# Swap by swap: an antibody against a Burkholderiales response regulatory domain

The target is a response regulatory domain-containing protein from Burkholderiales.

Target sequence: MALITFIVEDNKTIRDNLIPSLEDLANAAVAGIAETENEAIAWLETHRGEWHLAVVDLFLKQGSGLGVLAACRERGDQQRVVVLSNYATSEMKARCAALGADAVFDKSNDLDAFFEYCNADRPSQLAPL

Starting antibody Fv, with heavy (HC) and light (LC) chains each numbered sequentially: VH: QVQLQQSGPRLVRPSQTLSLTCAISGDSITNTFSTSSWIRQSPSRGLEWLGRTFYASSWYNYYAVSVKSRITVNPDTSRNQFTLQLNSVTPEDTALYYCARDEVGETPGSNKHYWGQGTLVTVSS VL: QSALTQPASVSGSPGQSITISCTGTSSDVGDLNGVSWYQQHPDKAPKVLLYDVSERPSGVSSRFSGSKSGNTASLTISGLQAEDQADYHCSSLTKDGGVVFGGGTKLTVL

Folding the sequences together gives this model.
């Protein structure tokens, strides 16, 4: 069963590196991409219950990943929201947790832990539609 | 140039509500990368963090356990300010009160920190 | 008592290095990754010197550095100067998202 993944990331180079890595290392199927807070919220509203993992960057060209976390705070038991961002300070990690993030990973230091998370906490199955 | 300007009474009677205001210029109170806080200082207790608030689609608050039952921090987006309300004050609430904002940056060392000028509040009959 | 313990006072001579400690005394402060340091001159608001243990905001002299080991964070001031005479405070994030301050340290430069 592929990990149905939504990505919120505005940097094309980072997306070009991340998506193949998710496909290869986490058996992910990327179901959507958003570059802004508004795009992410619109996608989440139209795809309720249709994804396992949302990977959210905090610094976006419009809005912030914090707004995205708030928008998907209520979700299914098999859905996870993780932050993958640069320079996540201790205060920012606490704010992400308060907004319901399941984990916070630093792009520079935590990539191995991020992929371990993707593989270790996998939902058992998606319910049939 | 973010600046914080405090206002409010300098004398409050015991059992009343202490209310202080922090006006923000140069940034929006809804900036999701900023956190707004109240801190007080007294000779007997030193610096005490009282609480903070931040905005992410709605408002989120954290309060110190010691004042949690009596404190409210209220943002006002139309005036770009935030207030401290501390209920049922006693002389032990006499302190120099500060508002502060912390802004998270994208690179190491790029965080910014702003403090108001301070307001000395005396609680006495 | 505070969950963070600082010495009440330290002293040093111009040109020396000194270190101020901030020790966690409660499980609420965890591993001290969210420690900040503040300098406060008389009648002035505190100024942030360091955050997240060792990160220095723009405009803060490289003479101020921070580290941690175990449950103790440290502020080191190298090349001590007369204007460094001030009160120094540490703070830490708590596990539940709050903040606690240490008791403060008075630095005297002799």
């Amino acid at each position: 069963m592929a990990l149905i993944t939504f990505i919120v990331e505005d940097n094309k180079t980072i997306r070009d590196n991340l998506i193949p890595s998710l496909e290869d290392l986490a058996n992910a199927a990327v179901a959507g991409i958003a570059e802004t807070e508004n795009e992410a919220i619109a996608w989440l509203e139209t795809h309720r219950g249709e994804w396992h993992l949302a990977v959210v960057d905090l610094f976006l060209k419009q809005g912030s990943g914090l707004g995205v976390l708030a928008a998907c705070r209520e979700r299914g038991d098999q859905q996870r929201v993780v932050v993958l961002s640069n320079y996540a300070t201790s205060e920012m990690k606490a704010r992400c947790a308060a907004l319901g993030a399941d984990a916070v990973f630093d792009k520079s230091n935590d990539l191995d832990a991020f992929f371990e998370y993707c593989n270790a906490d996998r939902p058992s199955q998606l319910a049939p539609l | 140039q973010v600046q914080l300007q405090q206002s409010g009474p300098r004398l409050v009677r015991p059992s009343q509500t202490l209310s202080l205001t922090c006006a923000i210029s140069g940034d929006s109170i809804t900036n999701t990368f900023s956190t707004s806080s109240w801190i007080r200082q007294s000779p007997s207790r030193g610096l005490e963090w009282l609480g903070r608030t931040f905005y992410a689609s709605s408002w989120y608050n954290y309060y110190a356990v010691s004042v949690k039952s009596r404190i409210t921090v209220n943002p006002d987006t139309s005036r770009n300010q935030f207030t401290l309300q501390l209920n049922s004050v006693t002389p032990e609430d006499t302190a120099l009160y500060y508002c502060a904002r912390d802004e998270v940056g994208e690179t190491p060392g790029s965080n910014k920190h702003y403090w108001g000028q301070g307001t000395l509040v005396t609680v006495s009959s | 008592q505070s969950a963070l313990t600082q010495p009440a006072s330290v002293s040093g001579s111009p040109g020396q290095s000194i270190t101020i400690s901030c020790t966690g005394t409660s499980s609420d402060v965890g591993d001290l990754n969210g420690v900040s340091w503040y300098q406060q001159h008389p009648d002035k608001a505190p100024k942030v010197l360091l955050y997240d243990v060792s990160e220095r905001p723009s405009g803060v002299s490289s003479r101020f550095s921070g580290s941690k080991s175990g449950n103790t964070a440290s502020l080191t001031i190298s090349g001590l100067q007369a204007e460094d005479q001030a009160d120094y405070h540490c703070s830490s994030l708590t596990k539940d998202g709050g903040v606690v301050f240490g008791g403060g340290t008075k630095l005297t430069v002799l």

All structures and binding changes described here are computed predictions, not measurements.

## HC loops and their LC neighbours

Q: What happens to binding in the HC R52→K/Y60→R/E106→D design?

A: It likely drops sharply. In the starting antibody, our first template, HC Y60 rests on target L99, HC E106 lies against target F59, and HC R52 grazes target E91. The new design cannot be placed reliably on the target, and no single swap can be blamed.

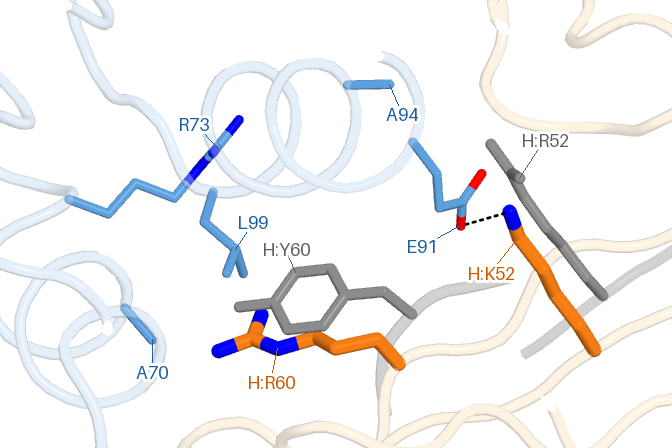
HC Y60→R and R52→K, with old side chains in gray, new ones in orange, and target residues including E91 and L99 in blue. Dashes in these pictures mark polar contacts in a single prediction; only those that persist from model to model count as bonds in the text.

Q: Is HC T32→V/LC D31→N/LC L93→Y worse at binding than the template?

A: Yes, it is predicted to be far worse. In the template, HC T32 hydrogen-bonds to target S64, LC L93 sits against target S90 and E91, and LC D31 has no lasting contact. Valine removes a hydroxyl and tyrosine adds bulk. Either could matter, but there is no trustworthy model of the complex to check, and the template stays.

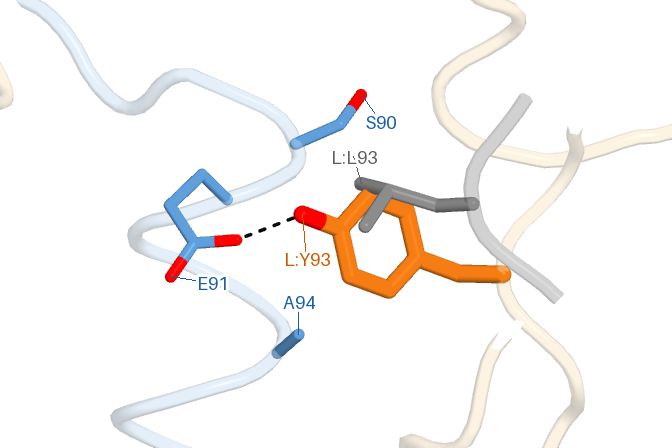
LC L93→Y beside target S90, E91 and A94.

Q: Is HC T32→S likely to gain or lose affinity?

A: It is likely to gain, and it becomes the template. This CDR-H1 residue keeps its backbone hydrogen bond to target R95 but loses the bond to target S64, while HC S57 gains one to the backbone of target G67. Shedding threonine's methyl group may let the loops settle differently, though the contacts alone do not explain the gain.

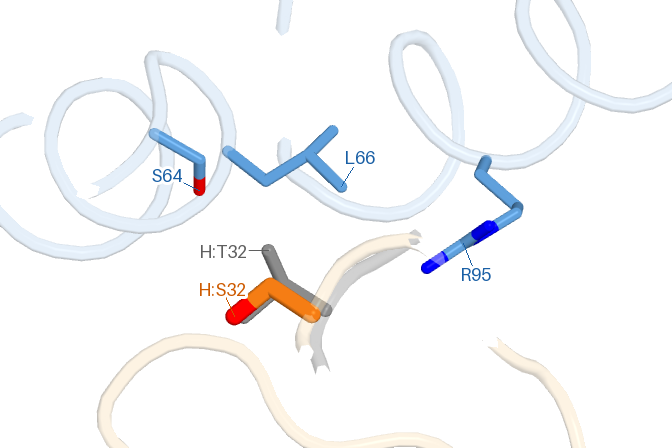
HC T32→S with target S64, L66 and R95.

Q: What is the expected binding outcome of HC H113→F?

A: Binding is probably unchanged, so the swap is left behind. Neither ring at this CDR-H3 position makes steady contact with the target.

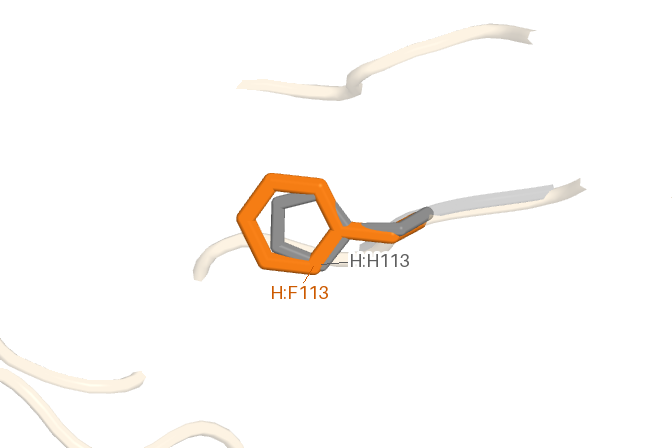
HC H113→F, with no target residue near enough to draw.

## Around target F59 and Y87

Q: What does HC F33→L do to binding?

A: Predicted binding rises sharply, making this the new template. In CDR-H1, phenylalanine touches target L58, F59 and S64, and leucine gives up L58. Its neighbours benefit: HC S32 bonds to target S64, HC T35 meets target R95, and HC V104 reaches target F59. A smaller hydrophobic side chain may let the surrounding residues sit closer.

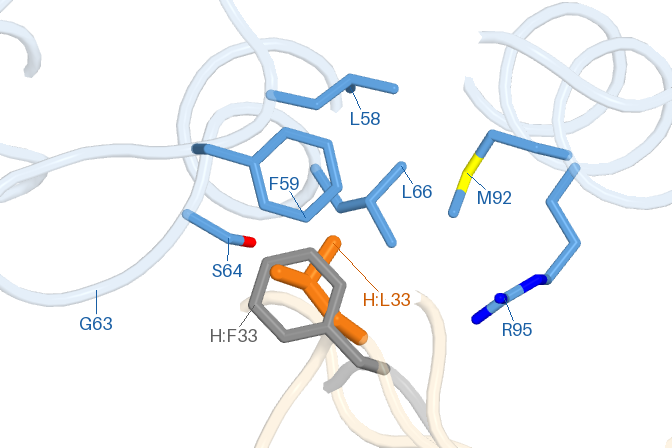
HC F33→L among target L58, F59, S64 and R95.

Q: Does HC T107→E bind less well than the template?

A: No, it is predicted to be equivalent, and it is not kept. Either side chain at this CDR-H3 position only brushes target Y87. HC F54 picks up contact with target L99, with no evident benefit.

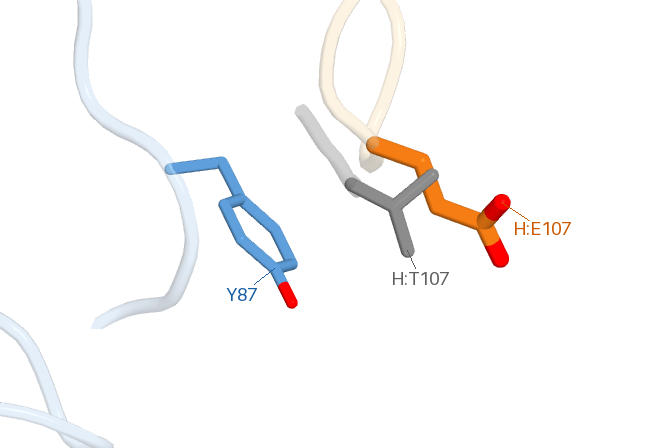
HC T107→E near target Y87.

## CDR-H2 and the helix around target G67

Q: Should we expect HC S57→R to gain or lose affinity?

A: A gain is expected, and the swap joins the template. Serine's hydrogen bond to the target G67 backbone gives way to broader contact with target I41, G67, A70 and A71. No salt bridge appears, so the benefit plausibly comes from arginine's long chain lying across this helical surface.

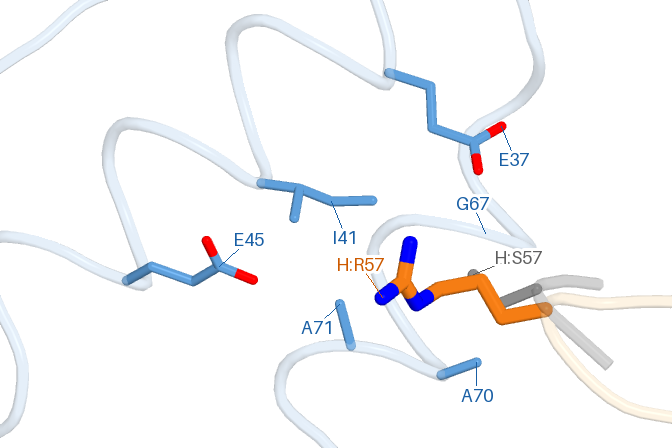
HC S57→R with target I41, G67, A70 and A71.

Q: What outcome is expected from HC A56→L?

A: Binding is probably much diminished, so alanine stays. Its methyl group nestles against target L66 and L99, whereas the leucine design finds no dependable binding position. The site is hydrophobic, but it seems to lack room for a larger side chain.

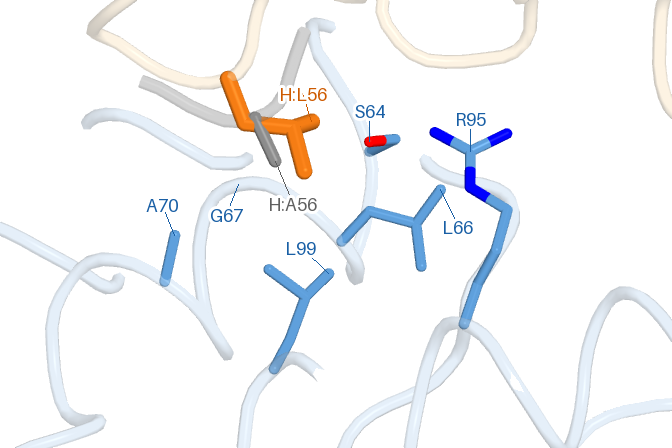
HC A56→L beside target L66, G67 and L99.

## In and around the contacts with target Y87 to L99

Q: What happens to binding with LC V99→I?

A: It likely stays put, and so does the template. Neither residue at this CDR-L3 position engages the target. Elsewhere, HC R52 comes near the similarly positive target R95, at no apparent cost.

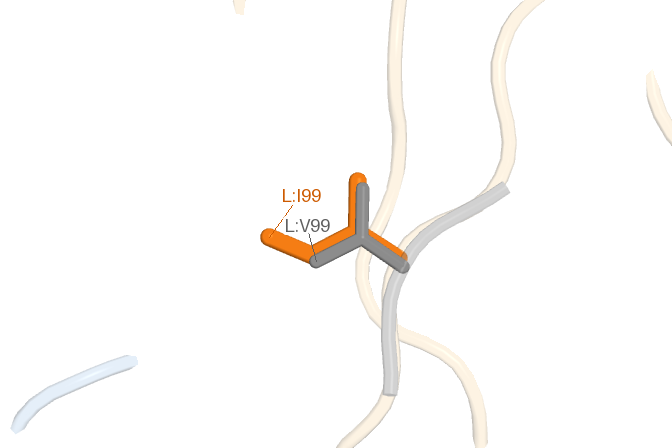
LC V99→I, with no target residue within drawing range.

Q: Is HC T35→V a weaker binder than the template?

A: No, the prediction is about the same, and threonine is retained. These similarly shaped residues both lean on target R95 from CDR-H1, suggesting that the hydroxyl is dispensable in this template. HC R52 again approaches target R95.

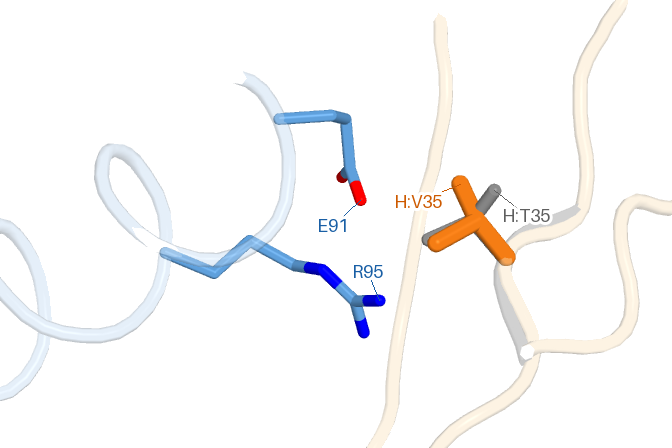
HC T35→V with target E91 and R95.

Q: Is HC P108→K likely to raise or lower affinity?

A: Likely neither: predicted affinity holds, and the swap is dropped. Proline in CDR-H3 sits against target Y87, which lysine only skims. That contact appears to contribute little.

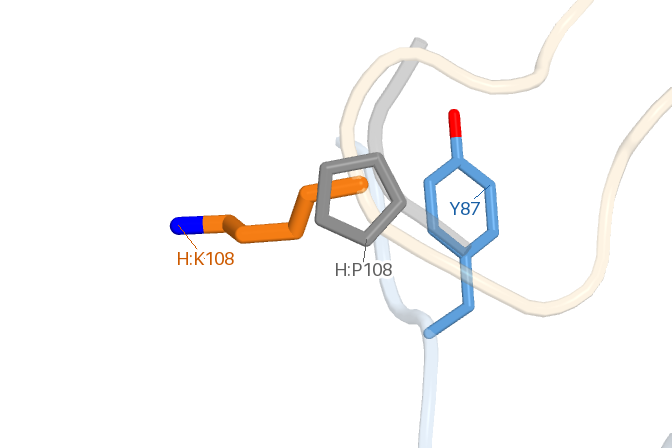
HC P108→K next to target Y87.

Q: What is the expected effect of HC L33→F?

A: Binding is probably diminished, so leucine remains. The restored ring adds target L58 and M92 to its contacts with F59 and S64, but the residue's backbone bond to target R95 disappears. HC S32, T35 and V104 also lose their respective contacts with target S64, R95 and F59. This mirrors the earlier swap and supports the idea that a bulky residue here gains contact at its neighbours' expense.

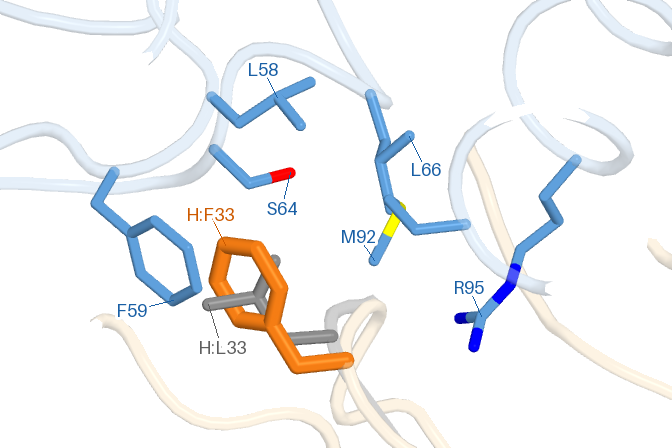
HC L33→F among target L58, F59, S64 and M92.

Q: How does binding respond to HC Y60→F?

A: It likely holds steady, leaving the template as it is. Both rings reach from CDR-H2 to target L99, so tyrosine's hydroxyl seems to add little.

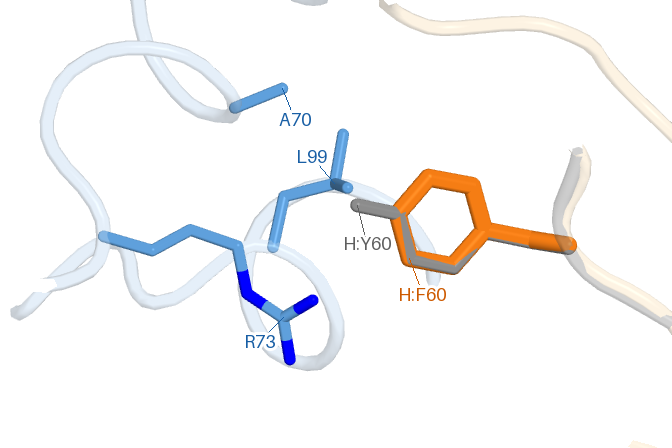
HC Y60→F with target A70, R73 and L99.

## CDR-H1 and the CDR3 loops

Q: Is HC S32→E/HC V104→S/LC G97→L worse at binding than the template?

A: No, it is predicted to be better, and all three swaps enter the template. HC E32 keeps serine's hydrogen bonds to target S64 and R95 and trades contact with target L66 for bonds to the backbone of target S64 and G67. A carboxylate suits backbone NH groups, although this one sits near the negative target E37.

LC L97 lies against target A94 and R95, where glycine had no steady contact. Meanwhile, HC S104 only grazes target F59 and M92, which valine pressed against, and HC L33 loses its backbone bond to target R95. The new contacts may outweigh the losses, but no swap can be credited alone.

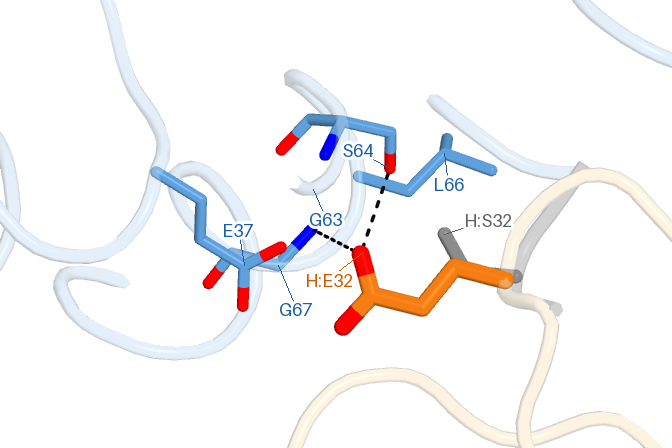
HC S32→E with target E37, S64, L66 and G67.

Q: Would LC L97→F gain or lose affinity?

A: Affinity is expected to hold, and leucine is kept. The ring still covers target A94 and R95 and also reaches target E91. HC S104 gains a hydrogen bond to target R95, while HC R52 loses a salt bridge with target E91, so the changes may cancel.

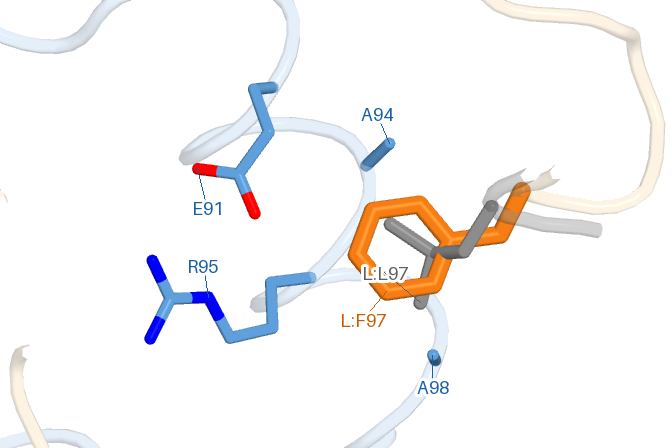
LC L97→F beside target E91, A94, R95 and A98.

Q: What binding outcome is expected for HC E106→H?

A: Probably no change, and the swap is not adopted. Both side chains rest against target F59, suggesting that this CDR-H3 contact does not need a negative charge.

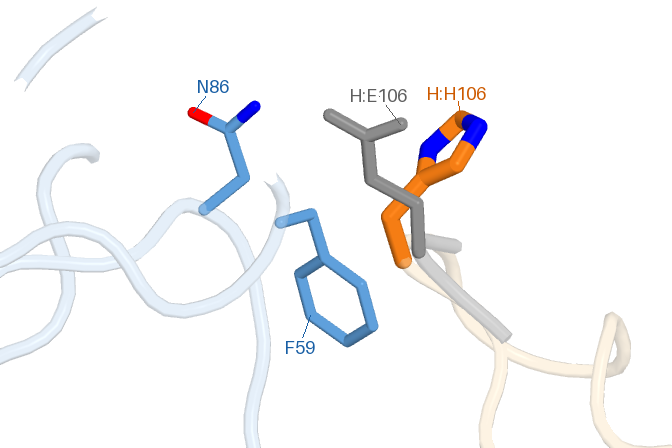
HC E106→H with target F59 and N86.

## The whole interface

The best design carries HC T32→E/F33→L/S57→R/V104→S and LC G97→L. It is predicted to bind far better than the start, with a confidently modelled interface.

Its sequence: VH: QVQLQQSGPRLVRPSQTLSLTCAISGDSITNELSTSSWIRQSPSRGLEWLGRTFYARSWYNYYAVSVKSRITVNPDTSRNQFTLQLNSVTPEDTALYYCARDESGETPGSNKHYWGQGTLVTVSS VL: QSALTQPASVSGSPGQSITISCTGTSSDVGDLNGVSWYQQHPDKAPKVLLYDVSERPSGVSSRFSGSKSGNTASLTISGLQAEDQADYHCSSLTKDLGVVFGGGTKLTVL

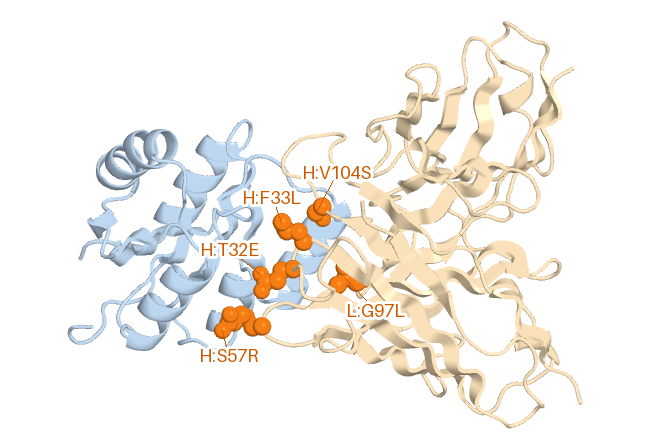
The final complex, with the target in pale blue, the binder in pale orange, and side chains that differ from the start as orange spheres.

The predictions favor a close fit of CDR-H1 and CDR-H2 against the surface around target F59, S64, G67, R95 and L99. The clearest preferences are leucine over phenylalanine at HC 33, a small alanine at HC 56, and a long arginine at HC 57. At HC 32, serine is favored over threonine, and hydrogen-bonding glutamate does well in company with HC S104 and hydrophobic LC L97.

HC F54 and Y60 supply aromatic contact with target L99, HC R52 pairs with target E91, and LC Y51, D52 and L93 cover target T89 to E91. Of these, only HC 60 is changed alone, and phenylalanine serves equally well. HC 35, HC 106 to 108 and LC 97 also tolerate the alternatives tried, while swaps away from the target bring no predicted gain.

The predictions argue against extra bulk at HC 33 or HC 56, and against the combinations HC R52→K/Y60→R/E106→D and HC T32→V/LC D31→N/LC L93→Y. They favor side chains that reach more of the target while leaving their neighbours room to do the same.